User: The target is an SMI1/KNR4 family protein from Paenibacillus.

Target sequence: MDTIQFKVEYSEDQDAQVLGIYINGENLVELIRRYENQFDPSIAGGYEGLNIKFLNNIKEHFTGKLNEDDLFYYEGKTLIMGCNCGEPGCWPILIKVIEEDEVIVWNEFEQPHRNEESASGHWDYSKFKPLRFNRKQYEEQLKIICEKLKEDDNST

Starting binder: MSNKNFSEEERKEMKEELKELLEEYEKAPDDPDVRREAVFKLIDLGLKNLKGKEFKELYREFFDIAGKEGITDLDEIAKDFTKFLIKKIIEKL

A model of the two together, with the target as the first chain:
């Protein structure tokens, strides 16, 4: 089982507080960068966490409950990190959140705008190992970040 | 997001704000402060006027163009993307 932590972190590029995602103590950006190196090392891992000011439905976001009206919903998947410019649709990475009894699965990683005409072509994530979380640990970490975002919103 | 909750005067103000933003952006598209402000205001004002589905339709339109033009540099993509979206949201107001 993998472990997840969420952290609010400052991004210099965005001049904003962003959502950091850590898997087994490692930044998810670095995990994805290592996988993407096979496609194009010069642009691999070009993601940052999402600006927390735009995460109005964080519980729904990470339990697969978003819909078409949400900026971060892409046909059954959710956008979890985006461009360092701050516009998530510029350089997005998606996952599918699957709930199985006592396990949460993050699968089907995807850059949704890439195709054969893109710089470095299509990027195939079918060999990127799914992340499998203990449901209780996942939900506990989600509660912690949900409360932290409420606290920050109230103090600003 | 409901457009009928905004008065004609409020919509005019949002449109003028976006036009000023576009002018500032075009003058100094490499200035980090200009870029950060543009992105934040674009998302904020865009979400007041567009649903997420409509945003993603604009994203697809941009990337179809970018693909045909062979834009390969990530920073160039980000700059052109922001400019494109500001213009499109102005048109919808």
């Amino acid at each position: 089982m993998d472990t997840i932590q969420f952290k609010v972190e400052y991004s210099e590029d965005q001049d904003a507080q962003v959502l950091g995602i850590y898997i087994n103590g490692e930044n998810l950006v670095e995990l994805i960068r290592r996988y993407e190196n096979q496609f194009d090392p010069s642009i691999a891992g070009g993601y940052e966490g999402l600006n927390i000011k735009f995460l109005n439905n964080i519980k729904e976001h990470f339990t697969g409950k978003l819909n078409e009206d949400d900026l971060f919903y892409y046909e059954g998947k959710t956008l979890i990190m985006g461009c360092n410019c701050g516009e998530p649709g510029c350089w997005p990475i998606l996952i599918k959140v699957i709930e199985e009894d006592e396990v949460i699965v993050w699968n089907e990683f995807e850059q949704p705008h890439r195709n054969e005409e893109s710089a470095s072509g299509h990027w195939d994530y079918s060999k990127f190992k799914p992340l499998r979380f203990n449901r209780k640990q996942y939900e506990e970490q989600l509660k912690i970040i949900c409360e932290k975002l409420k606290e920050d919103d109230n103090s600003t | 997001m409901s457009n009928k909750n905004f008065s004609e005067e409020e919509r005019k103000e949002m449109k003028e704000e976006l036009k000023e933003l576009l002018e500032e952006y075009e003058k100094a598209p490499d200035d980090p402060d200009v870029r950060r402000e543009a992105v934040f205001k674009l998302i904020d004002l865009g979400l007041k006027n567009l649903k997420g589905k409509e945003f993603k339709e604009l994203y697809r339109e941009f990337f179809d163009i970018a693909g045909k033009e062979g834009i390969t540099d990530l920073d160039e993509i980000a700059k052109d993307f922001t400019k494109f979206l500001i213009k499109k949201i102005i048109e919808k107001l």

All structures and outcomes here are computed predictions, with no experiment behind them. What does p.Leu47Ile + p.Phe63Met do to the binder?

Advisor: Predicted affinity falls sharply. In the starting design, our template, Leu47 rests on target Leu71, and Phe63 on target Cys90 and His113. The variant cannot be placed reliably, so its contacts are unknown and neither replacement can be singled out.

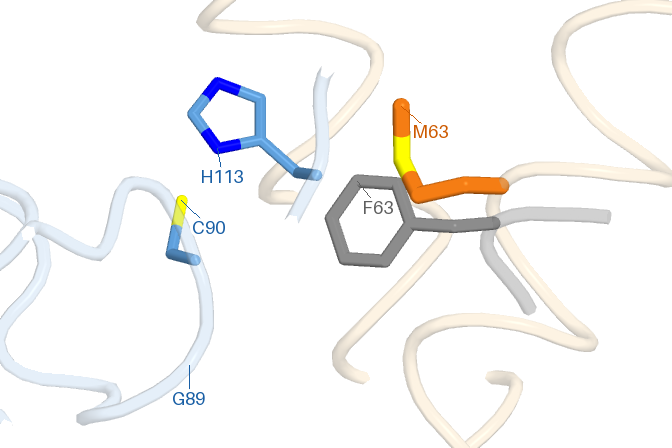
Binder p.Phe63Met near target Cys90 and His113, with the old side chain gray, the new one orange and target residues blue. Here and below, any dashes link polar atoms that lie close in one sampled model; the description keeps to bonds found in a majority of the models.

User: What about p.Phe81His?

Advisor: It is predicted to bind much more weakly. Phe81, in binder helix 4, lies against target Glu87, Gly89 and Cys90. No dependable complex emerges with histidine, whose more polar ring may suit this patch poorly.

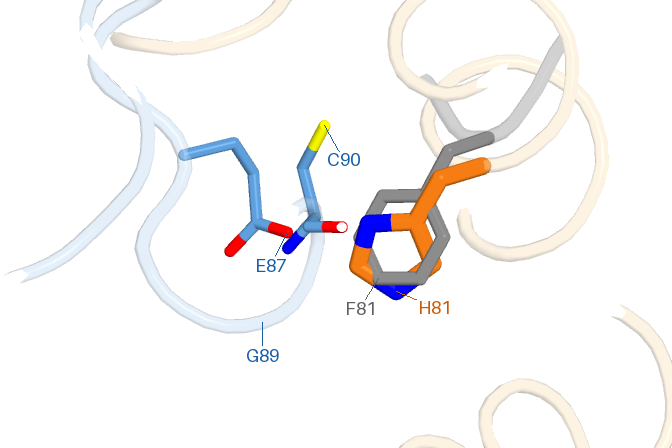
Binder p.Phe81His beside target Glu87, Gly89 and Cys90.

User: And p.Gly52Arg + p.Phe81Ser?

Advisor: This step ranks far worse. Gly52 forms a main-chain hydrogen bond with target Asp69, and arginine adds bulk there, while serine removes the ring at binder position 81. Either could matter, but the new arrangement is uncertain.

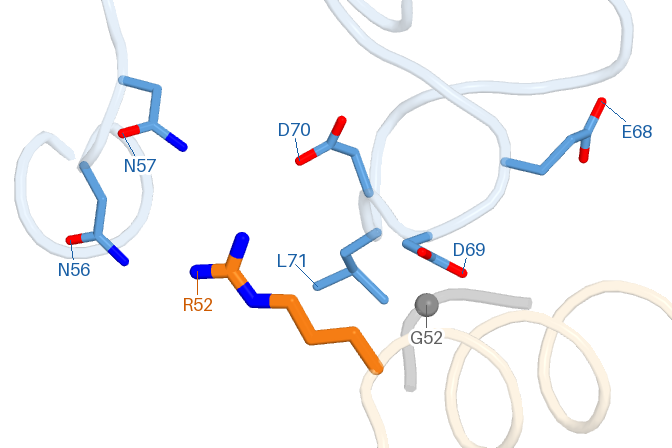
Binder p.Gly52Arg near target Glu68, Asp69, Asp70 and Leu71.

User: How does p.Gly52Tyr fare?

Advisor: It is expected to reduce affinity. Glycine probably lets binder helix 3 come close enough to bond with the backbone of target Asp69. Tyrosine may obstruct that approach, though there is no trustworthy structure to confirm it.

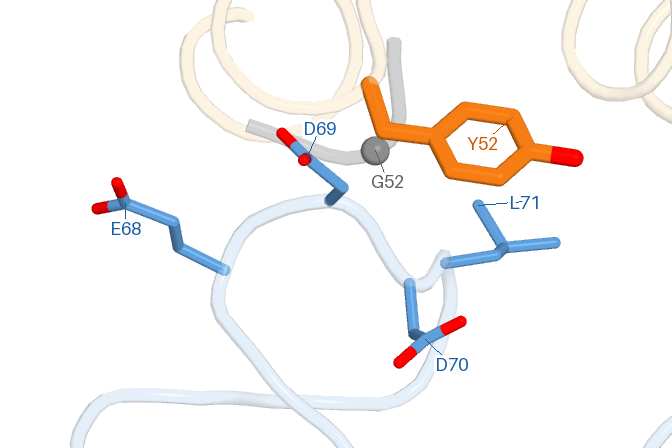
Binder p.Gly52Tyr beside the target loop from Glu68 to Leu71.

User: What happens with p.Phe63Met + p.Ile77Leu?

Advisor: The pair is predicted to diminish binding. Phe63 loses the ring that meets target Cys90 and His113, whereas Ile77 only grazes target Cys90. The new contacts are unresolved. Both variants carrying Met63 rank below the template, but neither isolates it.

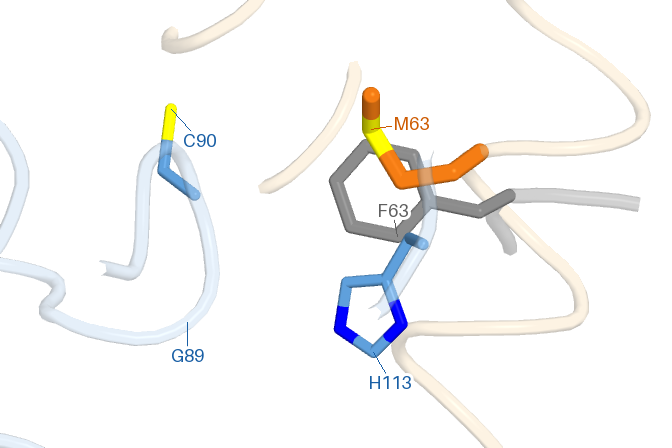
Binder p.Phe63Met with target Gly89, Cys90 and His113.

User: And p.Leu74Trp + p.Ala78Tyr?

Advisor: Predicted affinity falls steeply. Leu74 touches target Trp91, and Ala78 sits against target Cys85. Two much larger side chains may overcrowd this face of binder helix 4, although the variant's placement is too uncertain to tell.

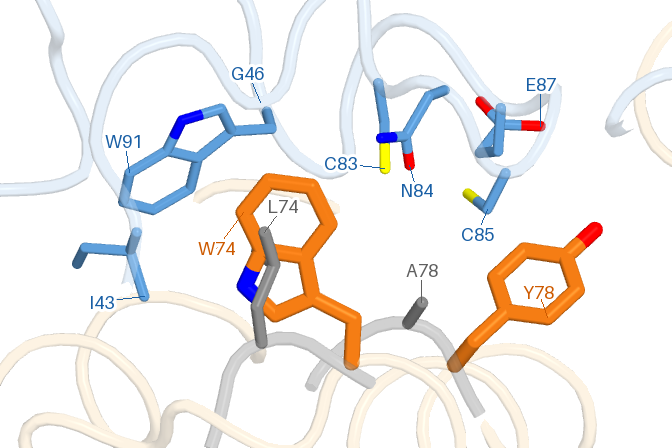
Binder p.Leu74Trp + p.Ala78Tyr near target Ile43, Cys85 and Trp91.

User: What does p.Phe55Arg do?

Advisor: It is predicted to boost binding, and this variant becomes the template. Phe55 leans on target Leu71. Arginine keeps that contact and adds hydrogen bonds to the backbone of target Asp69 and Asp70. Its long stem can pack while its charged tip donates to carbonyl oxygens, which plausibly suits this acidic loop. Meanwhile, binder Lys56 loses its bonds to the backbone of target Asp70 and Tyr73 and settles against target Glu75.

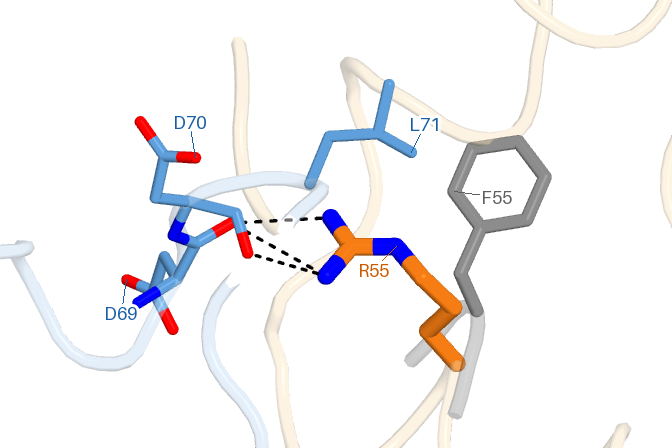
Binder p.Phe55Arg with target Asp69, Asp70 and Leu71.

User: How about p.Asp80Asn?

Advisor: Predicted affinity is essentially unchanged, so the template keeps Asp80. Neither side chain makes lasting contact with the target, which may be why removing the charge matters little.

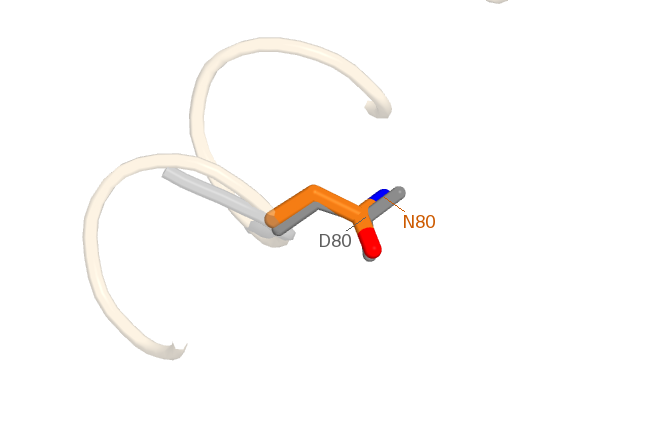
Binder p.Asp80Asn, with no target residue near enough to draw.

User: And p.Arg55Phe + p.Lys56Tyr?

Advisor: This variant is predicted to bind more weakly. Phe55 still touches target Leu71 but cannot make arginine's hydrogen bonds. Tyr56 lies against target Tyr74 and Glu75, giving up lysine's salt bridge to the latter. Each replacement removes a positive charge beside an acidic loop, so both may contribute.

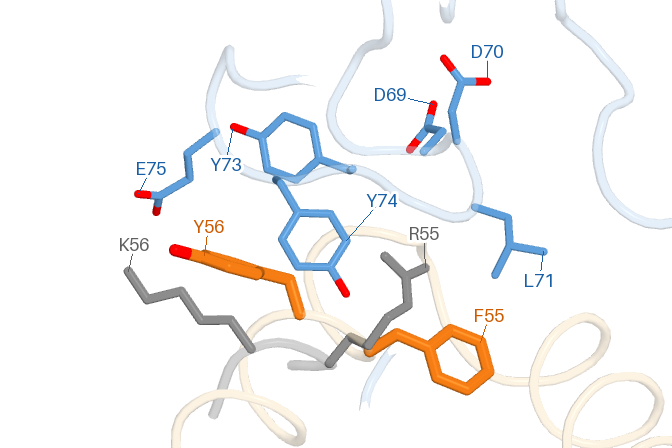
Binder p.Arg55Phe + p.Lys56Tyr near target Asp69, Asp70, Leu71, Tyr74 and Glu75.

User: What comes of p.Gly67Asp + p.Phe81Leu?

Advisor: Predicted affinity rises, and both replacements enter the template. Gly67 has no stable partner, whereas aspartate reaches target Glu117 and Ser118. Leu81 keeps the contact with target Cys90 but drops those with Glu87 and Gly89. The credit cannot be divided, but a ring at binder position 81 appears dispensable. Given the histidine and serine variants, hydrophobic character may be what counts there.

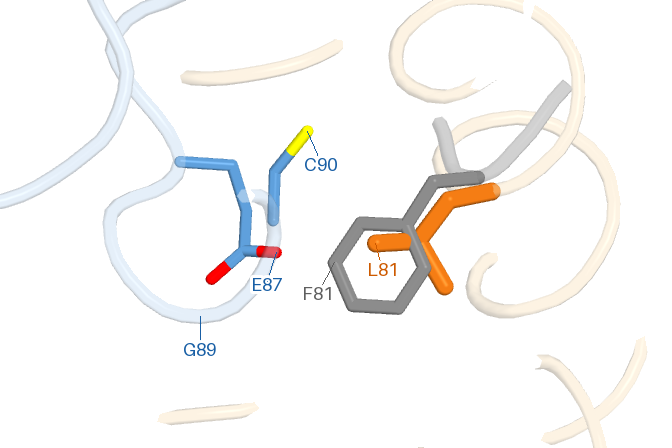
Binder p.Phe81Leu beside target Glu87, Gly89 and Cys90.

User: What about p.Asp44Ile + p.Arg60Asp?

Advisor: Together they are expected to enhance affinity, and the template takes both. Binder residue 44 only brushes target Phe54, before and after. Arg60 donates a hydrogen bond to the backbone of target His113, while Asp60 has no persistent contact. These local changes do not explain the gain. It may be indirect, since binder Asp67 now forms a salt bridge with target Arg114 and a hydrogen bond with Ser118, and binder Phe63 reaches target Trp91.

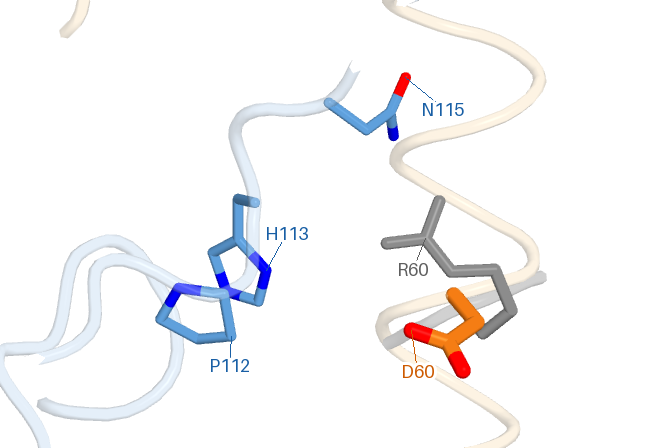
Binder p.Arg60Asp near target Pro112, His113 and Asn115.

User: How does p.Phe63His compare?

Advisor: It ranks worse. Phe63 nestles against target Trp91 and His113. Histidine keeps the His113 contact and bonds to the backbone of target Gly89, but loses Trp91. The new hydrogen bond apparently does not repay the lost nonpolar packing.

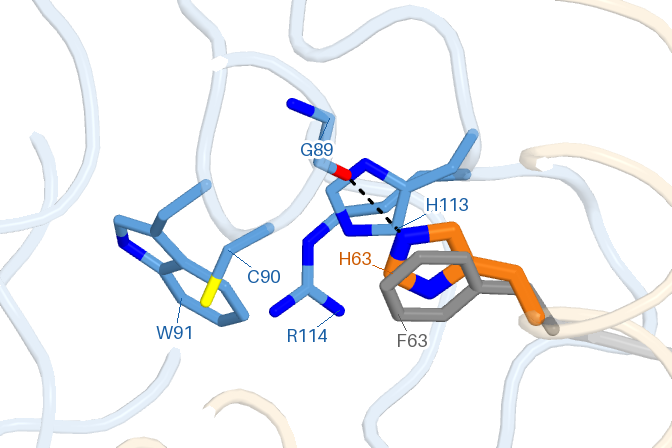
Binder p.Phe63His with target Gly89, Trp91 and His113.

User: And p.Arg55Phe alone?

Advisor: It is predicted to diminish binding greatly. In this template, Arg55 bonds to the backbone of target Asp70, Leu71 and Tyr73. Phenylalanine retains only the packing against Leu71. Together with the earlier opposite replacement, this suggests that those hydrogen bonds supply much of arginine's advantage.

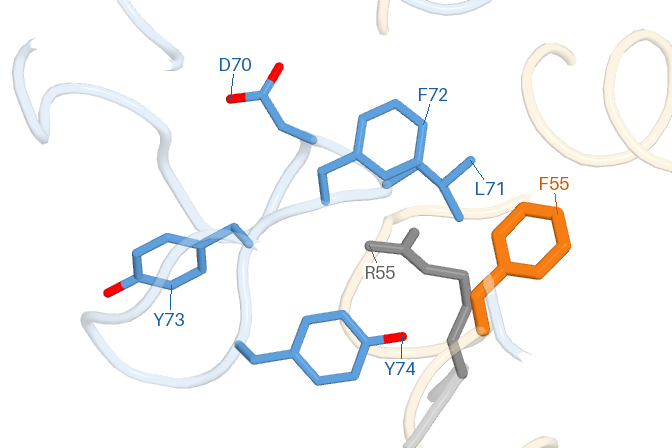
Binder p.Arg55Phe beside target Asp70, Leu71 and Tyr73.

User: What does p.Leu74Asn + p.Leu85Asn give?

Advisor: This step is expected to reduce affinity. Leu74 contacts target Ile43 and Trp91, while asparagine keeps only Trp91. Leu85 just skims target Glu87, and Asn85 forms a hydrogen bond with it. Lost hydrophobic contact may outweigh that bond, though the two effects cannot be separated.

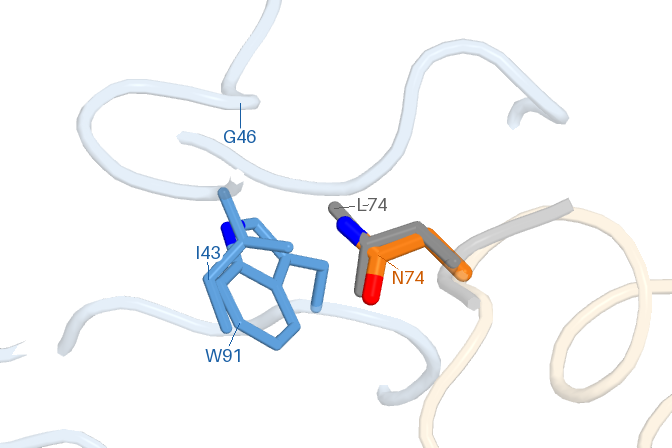
Binder p.Leu74Asn near target Ile43, Gly46 and Trp91.

User: And p.Arg55Met + p.Tyr59Asn?

Advisor: Predicted affinity falls a long way. Met55 holds neither arginine's hydrogen bonds nor its contact with target Leu71. Tyr59 spans target Tyr74, Glu87, Gly89 and His113 and hydrogen-bonds to Glu87, whereas the shorter asparagine hardly reaches them. Both losses probably matter, in unknown proportion.

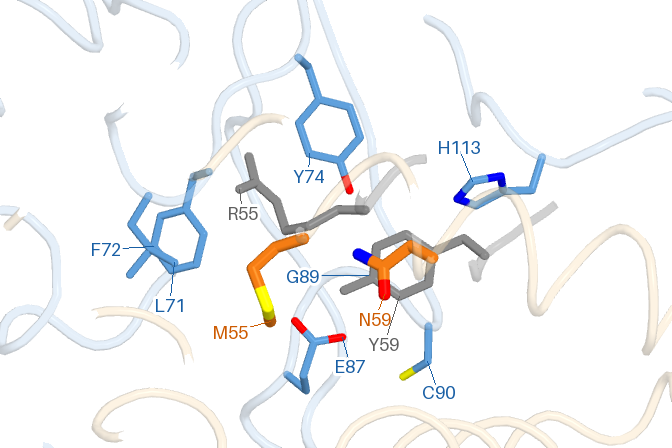
Binder p.Arg55Met + p.Tyr59Asn with target Leu71, Tyr74, Glu87, Gly89 and His113.

User: Which design ranks best, and what does this target want from a binder?

Advisor: The best carries p.Asp44Ile + p.Phe55Arg + p.Arg60Asp + p.Gly67Asp + p.Phe81Leu. It is predicted to bind far more tightly than the starting design, through a confidently modelled interface.

Its sequence: MSNKNFSEEERKEMKEELKELLEEYEKAPDDPDVRREAVFKLIILGLKNLKGKERKELYDEFFDIADKEGITDLDEIAKDLTKFLIKKIIEKL

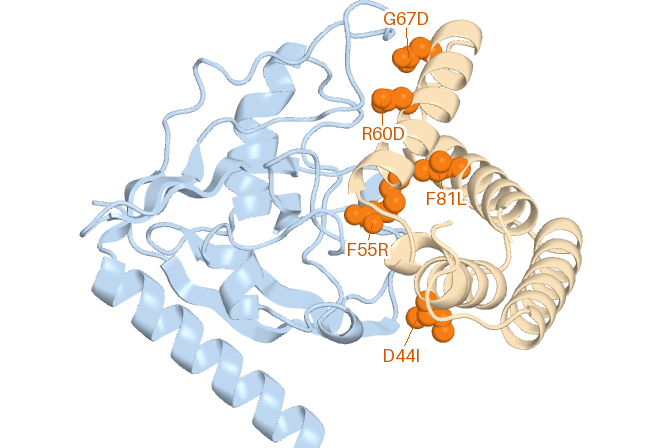
The whole final complex, with the target pale blue, the binder pale orange and side chains that differ from the start as orange spheres.

The predictions favor a binder whose helix 3 links several target loops. Arg55 has the clearest support, donating hydrogen bonds to the backbone around target Leu71. Gly52 allows a close approach to that loop, and Phe63 offers a nonpolar ring to target Trp91 and His113. Paired steps suggest, less firmly, keeping Lys56 near target Glu75, Tyr59 on target Glu87 and Asp67 beside target Arg114.

On binder helix 4, they favor modest nonpolar side chains: Leu74, Ala78 and Leu81 against target Trp91, Cys85 and Cys90, respectively. On helix 2, Arg36 bonds to the backbone of target Glu12 and Asp13, while binder Val39, Phe40 and Ile43 cover the surface around target Phe54 and Glu87, though no step varies these four.

The predictions argue against bulk at binder position 52, enlarging 74 and 78 together, a nonpolar residue at 55, and polar substitutes at 63, 81 and possibly 74.